The target is a VRR-NUC domain-containing protein from Eggerthellaceae: MRESKMQRDCIEWARKRYGADLLLVNIHGGGWSNKGFPDLLAMANGKVLAIELKGDSGYKVQPDQLVWQNRFAKSNTDYAVCTSLDEFKEKIREVFHL

The starting binder is an antibody Fv, numbered sequentially along each chain: VH: QVQLQHSGGGLEQPGGSLRISCAASGFTVGEYRMSWVRQAPGKGLQWVSTIESESDSTHYADSVRGRFTVSRDTSKNMVYLQMNSLRVEDTALYYCVKMGFINGFWGQGTLVTVSS VL: DIQMTQSPATLSVSPGETVTLSCRASQSVALRLAWYRHKAGQAPMILVSGANRRQSGAPARFSGSGYGTEFTLTITSLQSEDFAVYYCLQDLAHPYTFGQGTKVEVK

The site on the target has two parts. One is a charged helix bearing Asp86, Glu87, Lys89, Glu90, Lys91, Arg93, Glu94 and Val95, which the heavy-chain loops meet. The other, met mainly by the light chain, comprises Asp78, the Tyr79 to Cys82 strand and a helix running from Leu66 to Ala73. Every structure and binding effect described here is computed, not measured. Each variant is built on and compared with the best design so far, called the reference.

Heavy-chain Asn103Ser with light-chain Ala30Glu and Leu31Lys, set against the starting reference, is predicted to bind more weakly. Asn103 had made a backbone hydrogen bond to target Glu94, Leu31 had rested on target Gln69 and Tyr79, and Ala30 had only grazed the surface. New charges beside this largely uncharged patch may be costly, but no reliable pose emerges to show it. The edits are dropped.

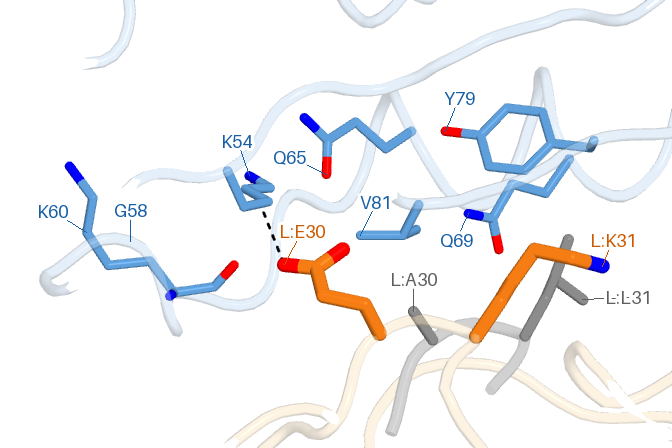
Light-chain Ala30Glu and Leu31Lys near target Gln69, Tyr79 and Val81, with old side chains gray, new ones orange and target residues blue. Dashes in these pictures mark polar contacts in a single prediction; the text counts only contacts that most of the models share.

Heavy-chain Met99His, in CDR-H3, appears to improve predicted binding and becomes the reference. Methionine only brushed target Glu90, and histidine makes no lasting contact. Any benefit is probably indirect: heavy-chain Ser53 trades its hydrogen bond to the target Asp86 backbone for one to Glu90, while heavy-chain Tyr32 loses its packing on Glu90.

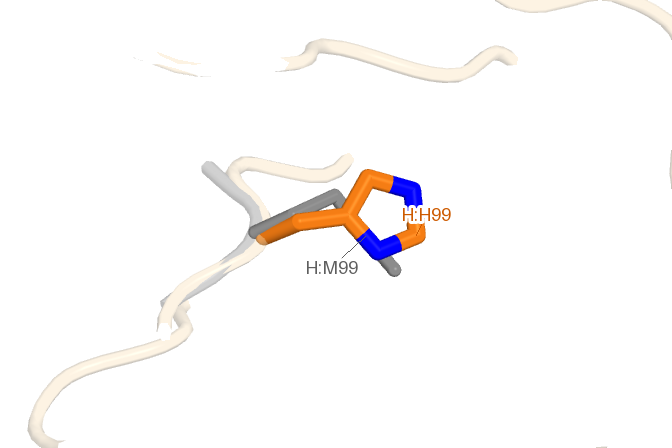
Heavy-chain Met99His, with no target residue close enough to be drawn.

Calculations indicate that heavy-chain Glu54Arg with light-chain Ser28Asn, Ala30Leu and Asn52Glu strongly disfavors complex formation. No dependable pose is found, and the variant is discarded. Glu54, in CDR-H2, had formed salt bridges with target Lys89 and Arg93, so repulsion of an arginine is a plausible cause. The light-chain edits, which disturb Ser28's packing on target Val61 and two marginal contacts, may also contribute.

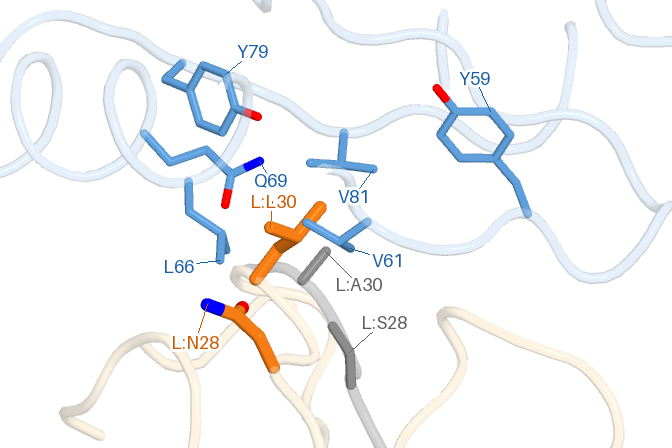
Light-chain Ala30Leu and Ser28Asn near target Tyr59, Val61 and Val81.

Judged against the reference, the light-chain Asn52Phe variant's predicted hold is neither firmer nor looser. The ring, in CDR-L2, lies against target Ala73, which asparagine scarcely reached, and heavy-chain Phe101 gains contact with target Tyr79. The extra packing brings no clear benefit, so the reference stands.

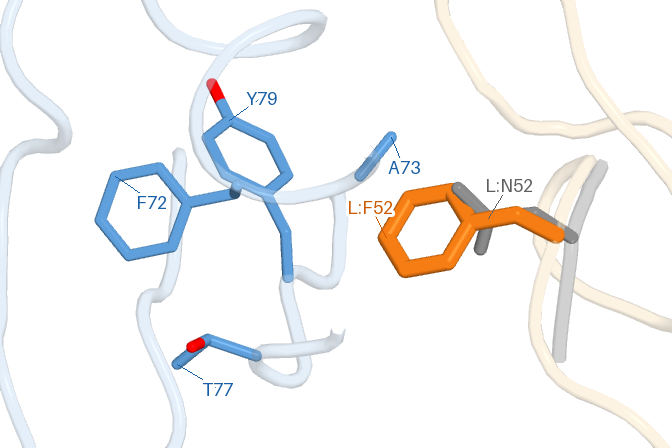
Light-chain Asn52Phe beside target Phe72, Ala73, Thr77 and Tyr79.

The computed effect of heavy-chain Ile102Thr is reduced engagement of the target. Threonine keeps this CDR-H3 position's backbone hydrogen bond to target Glu94 and adds a side-chain bond, but loses isoleucine's contact with target Val95. Nonpolar packing seems worth more here than another hydrogen bond, which must compete with water. Isoleucine stays.

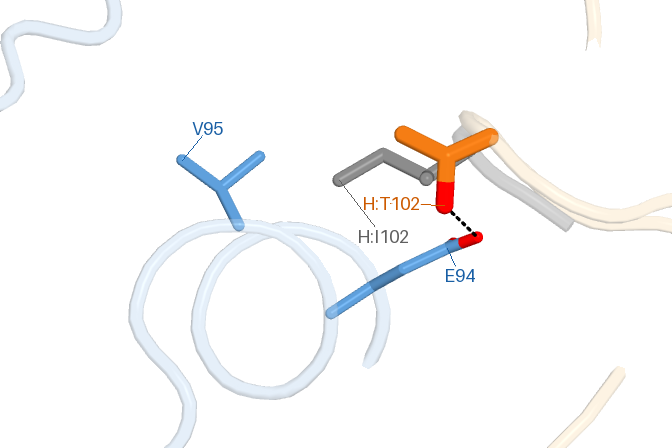
Heavy-chain Ile102Thr beside target Glu94 and Val95.

When heavy-chain Glu31Arg is put into CDR-H1, predicted affinity holds. Both residues lie against target Arg93 and hydrogen-bond to it through their backbone. Those contacts do not depend on charge, which may explain why bringing two arginines together is tolerated. The edit is not kept.

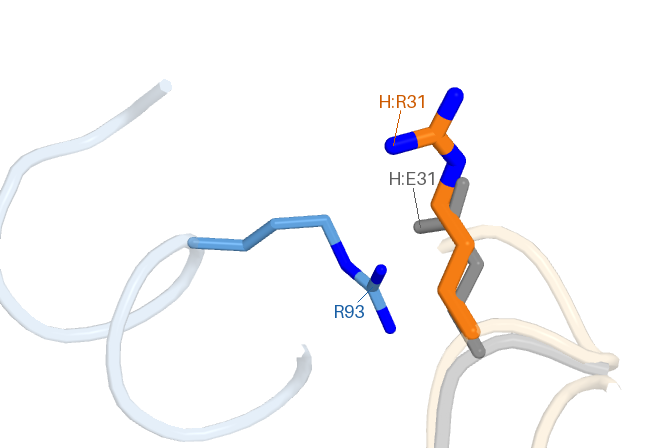
Heavy-chain Glu31Arg beside target Arg93.

Heavy-chain Glu54Asp, compared with the reference, is predicted to bind more strongly and is adopted. The shorter acid retains the salt bridge to target Arg93, now only packs against Lys89, and remains near the like charge of Asp86. Heavy-chain Ser53 returns from target Glu90 to the Asp86 backbone, and heavy-chain Tyr32 regains Glu90. Better seating of the loops may outweigh the lost salt bridge.

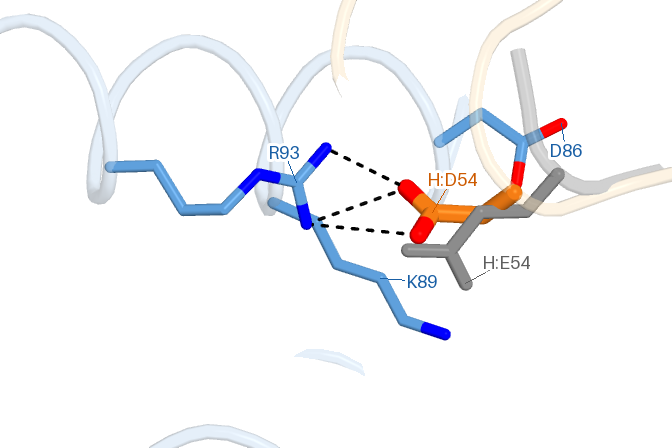
Heavy-chain Glu54Asp among target Asp86, Lys89 and Arg93.

Heavy-chain Asp56Gly and Phe101Tyr with light-chain Ala30Ser and Asn52Phe appear to improve modelled binding, and all are carried forward. Tyr101, in CDR-H3, keeps phenylalanine's packing on target Asp78, Tyr79, Lys91 and Val95, loses Leu49 and Ala80, and gains hydrogen bonds to Asp78 and the Tyr79 backbone. A ring tipped with a hydroxyl suits such a mixed pocket. Ser30 hydrogen-bonds to target Gln69, and Phe52 covers target Ala73 and Thr77. Position 56 makes no steady contact either way, though glycine removes an acid from a loop facing acidic residues. Phe52 alone was neutral earlier, and no single edit can be credited.

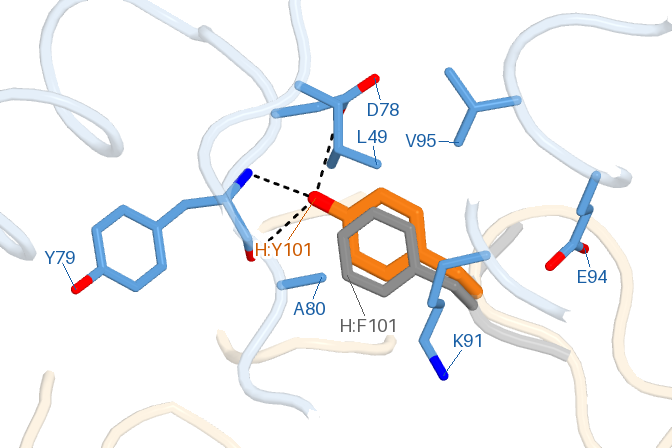
Heavy-chain Phe101Tyr among target Asp78, Tyr79, Lys91, Glu94 and Val95.

Calculations indicate that heavy-chain His99Asn with light-chain Leu31Ile and Ala93Val favors complex formation, making this the reference. Asn99 hydrogen-bonds to target Glu90, which histidine hardly reached. Ile31, in CDR-L1, retains target Gln69 and Tyr79 and adds Val81, while position 93 has no lasting contact before or after. Heavy-chain Arg33 also ceases to crowd the like charge of target Lys91. The gain belongs to the group.

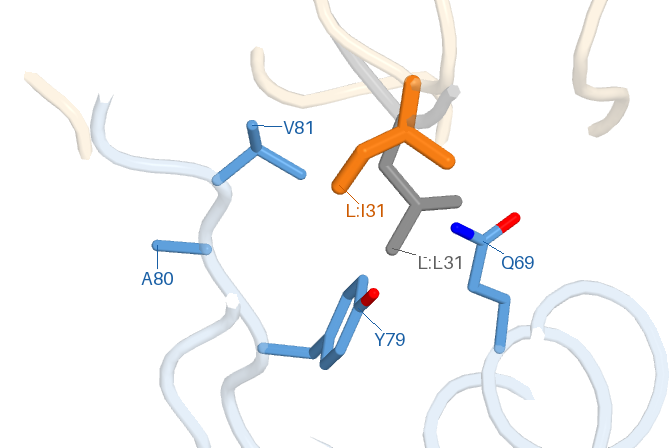
Light-chain Leu31Ile against target Gln69, Tyr79, Ala80 and Val81.

Relative to the reference, the variant with heavy-chain Ser53Asn and Asn103Phe and light-chain Val93Thr has a far looser predicted hold and is set aside. Asn53 preserves the hydrogen bond to the target Asp86 backbone and adds packing there, Phe103 preserves the backbone bond to target Glu94, and Thr93 stays clear of the target. Nearby, heavy-chain Glu52 exchanges packing on Asp86 for an unfavorable approach of like charges. Crowding in CDR-H2 is possible, but the contacts do not explain so large a loss.

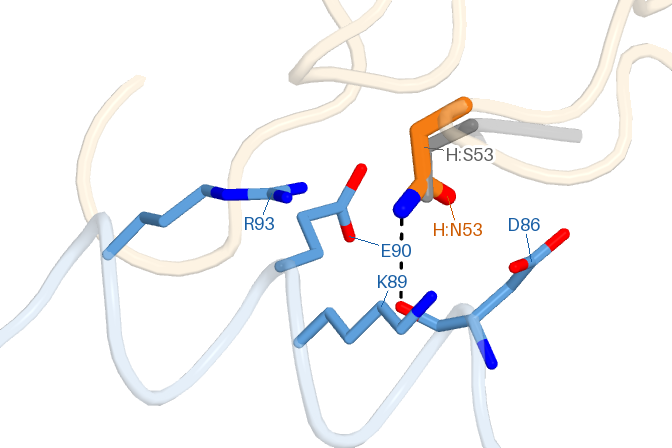
Heavy-chain Ser53Asn near target Asp86, Lys89, Glu90 and Arg93.

The computed effect of heavy-chain Glu31Gln and Ser53Lys with light-chain Ile31Val is sharply reduced engagement, with no trustworthy pose. The old residues contacted target Arg93, the Asp86 backbone and the patch around Tyr79, respectively. Lysine may be too long for serine's place, and valine may underfill the patch, but these effects cannot be separated. The reference is unchanged.

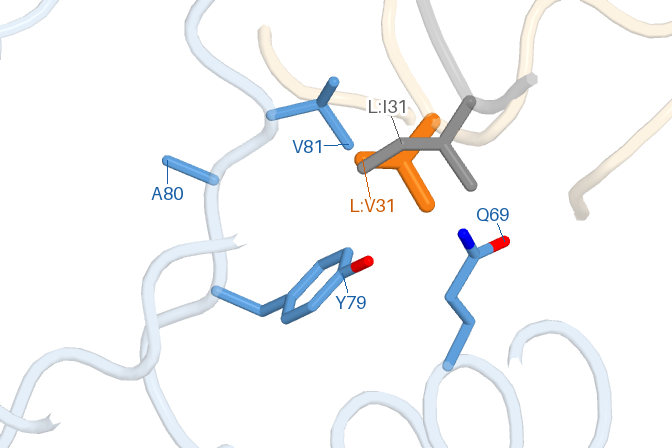
Light-chain Ile31Val near target Gln69, Tyr79, Ala80 and Val81.

When heavy-chain Glu31Tyr and Ile102His and light-chain Ile31Ser go in together, predicted affinity falls steeply. Tyr31 keeps target Arg93 and adds a hydrogen bond to Arg17. His102 bonds to target Lys91 but gives up packing on Glu94 and Val95, and Ser31 leaves target Gln69, Tyr79 and Val81 for Tyr59. The whole pose shifts. New polar contacts apparently cannot replace the packing of both isoleucines, and the edits are rejected.

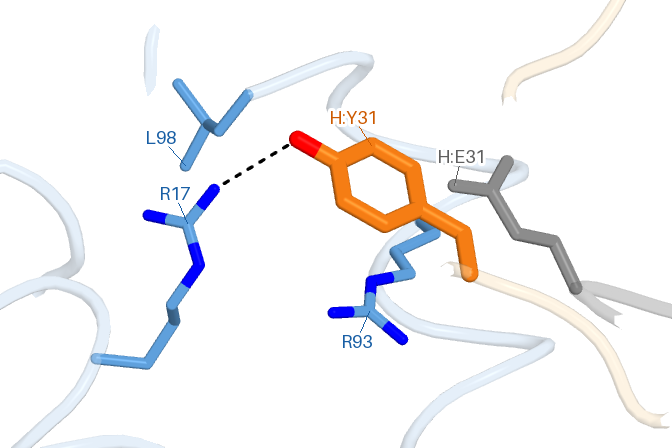
Heavy-chain Glu31Tyr near target Arg17, Arg93 and Leu98.

Light-chain Arg53Trp, set against the reference, is predicted to bind far more weakly. Arginine, in CDR-L2, forms a salt bridge with target Asp78, whereas tryptophan merely lies against it. Covering a carboxylate while removing its counter-charge is probably expensive, and arginine is retained.

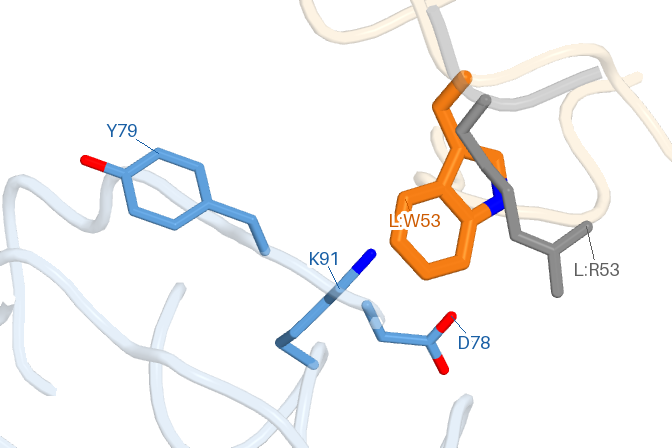
Light-chain Arg53Trp beside target Asp78, Tyr79 and Lys91.

Heavy-chain Thr58Ile and Asn99Pro with light-chain Phe52Ser and Arg53Lys appear to impair modelled binding severely and are not kept. Lys53 preserves the salt bridge to target Asp78, and position 58 stays off the target. Pro99, however, loses the hydrogen bond to target Glu90 and may distort CDR-H3, while Ser52 surrenders the ring's packing on target Ala73 and Tyr79. These are likely contributors, though lysine is not shown to be harmless.

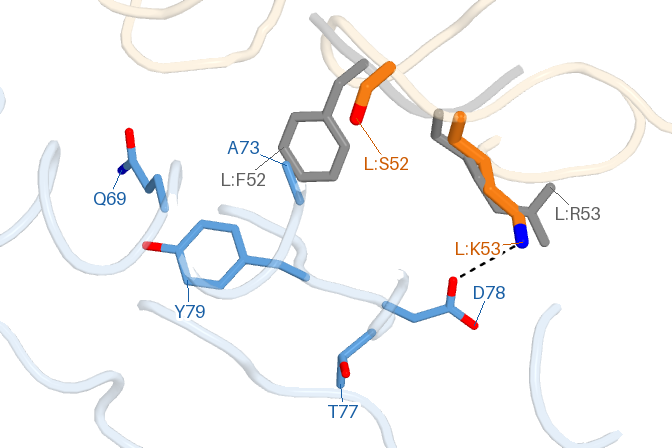
Light-chain Phe52Ser and Arg53Lys near target Ala73, Asp78 and Tyr79.

Calculations indicate that light-chain Ile31Gln is about neutral toward complex formation. Glutamine gives up packing on target Gln69 and Tyr79, but lies on Ala80 and Val81 and hydrogen-bonds to the backbone of Tyr79 and Val81. An amide is well suited to a strand's edge, and these bonds seem to repay the lost packing. The reference keeps isoleucine.

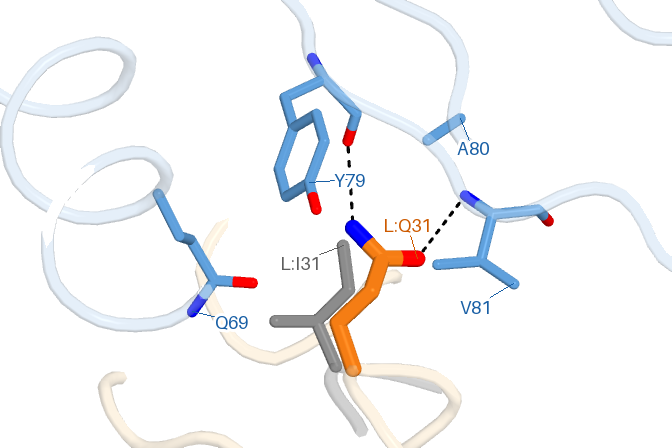
Light-chain Ile31Gln beside target Gln69, Tyr79, Ala80 and Val81.

Judged against the reference, the heavy-chain Ser55Gly variant's predicted hold is much looser, and serine stays. Serine, in CDR-H2, grips target Asp86 through both backbone and hydroxyl; glycine keeps only the backbone bond. Heavy-chain Glu52 also loses its packing on Asp86, and a new salt bridge from heavy-chain Asp54 to target Lys89 does not compensate. The missing hydroxyl, perhaps with added loop flexibility, is the likely cause.

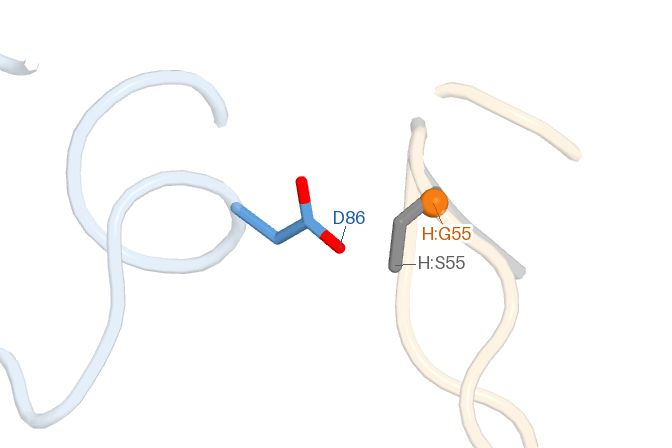
Heavy-chain Ser55Gly beside target Asp86.

The best design overall is the standing reference, which has a confidently modelled interface and is predicted to bind far better than the start. It carries heavy-chain Glu54Asp, Asp56Gly, Met99Asn and Phe101Tyr, and light-chain Ala30Ser, Leu31Ile, Asn52Phe and Ala93Val: VH: QVQLQHSGGGLEQPGGSLRISCAASGFTVGEYRMSWVRQAPGKGLQWVSTIESDSGSTHYADSVRGRFTVSRDTSKNMVYLQMNSLRVEDTALYYCVKNGYINGFWGQGTLVTVSS VL: DIQMTQSPATLSVSPGETVTLSCRASQSVSIRLAWYRHKAGQAPMILVSGAFRRQSGAPARFSGSGYGTEFTLTITSLQSEDFAVYYCLQDLVHPYTFGQGTKVEVK

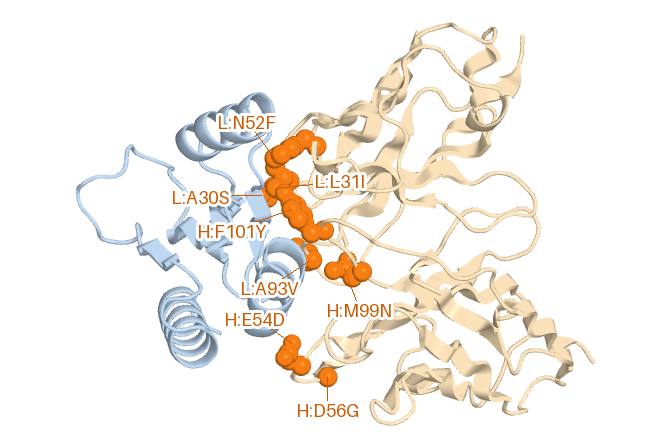
The final complex, with the target pale blue, the binder pale orange and side chains that differ from the start as orange spheres.

For this target, the predictions most clearly favor heavy-chain Ser55 bonded to target Asp86, light-chain Arg53 paired with target Asp78, a short acid at heavy-chain 54 facing target Arg93, and nonpolar heavy-chain Ile102 on target Val95. Heavy-chain backbone hydrogen bonds from positions 101 to 103 to target Glu94 underlie the final interface, as do salt bridges from heavy-chain Arg33 and light-chain Arg32 to target Glu87. Heavy-chain Tyr101 and Asn99 are favored only as members of groups. Light-chain 31 accepts either isoleucine's packing or glutamine's backbone pairing, and heavy-chain 31 tolerates either charge.

The predictions disfavor removing the hydroxyl at heavy-chain 55, an aromatic in place of the charge at light-chain 53, and trading packing at heavy-chain 102 for polar contacts. Less certainly, since these edits came in combinations, they argue against enlarging heavy-chain Ser53, reversing the charge at heavy-chain 54, or shrinking light-chain 31.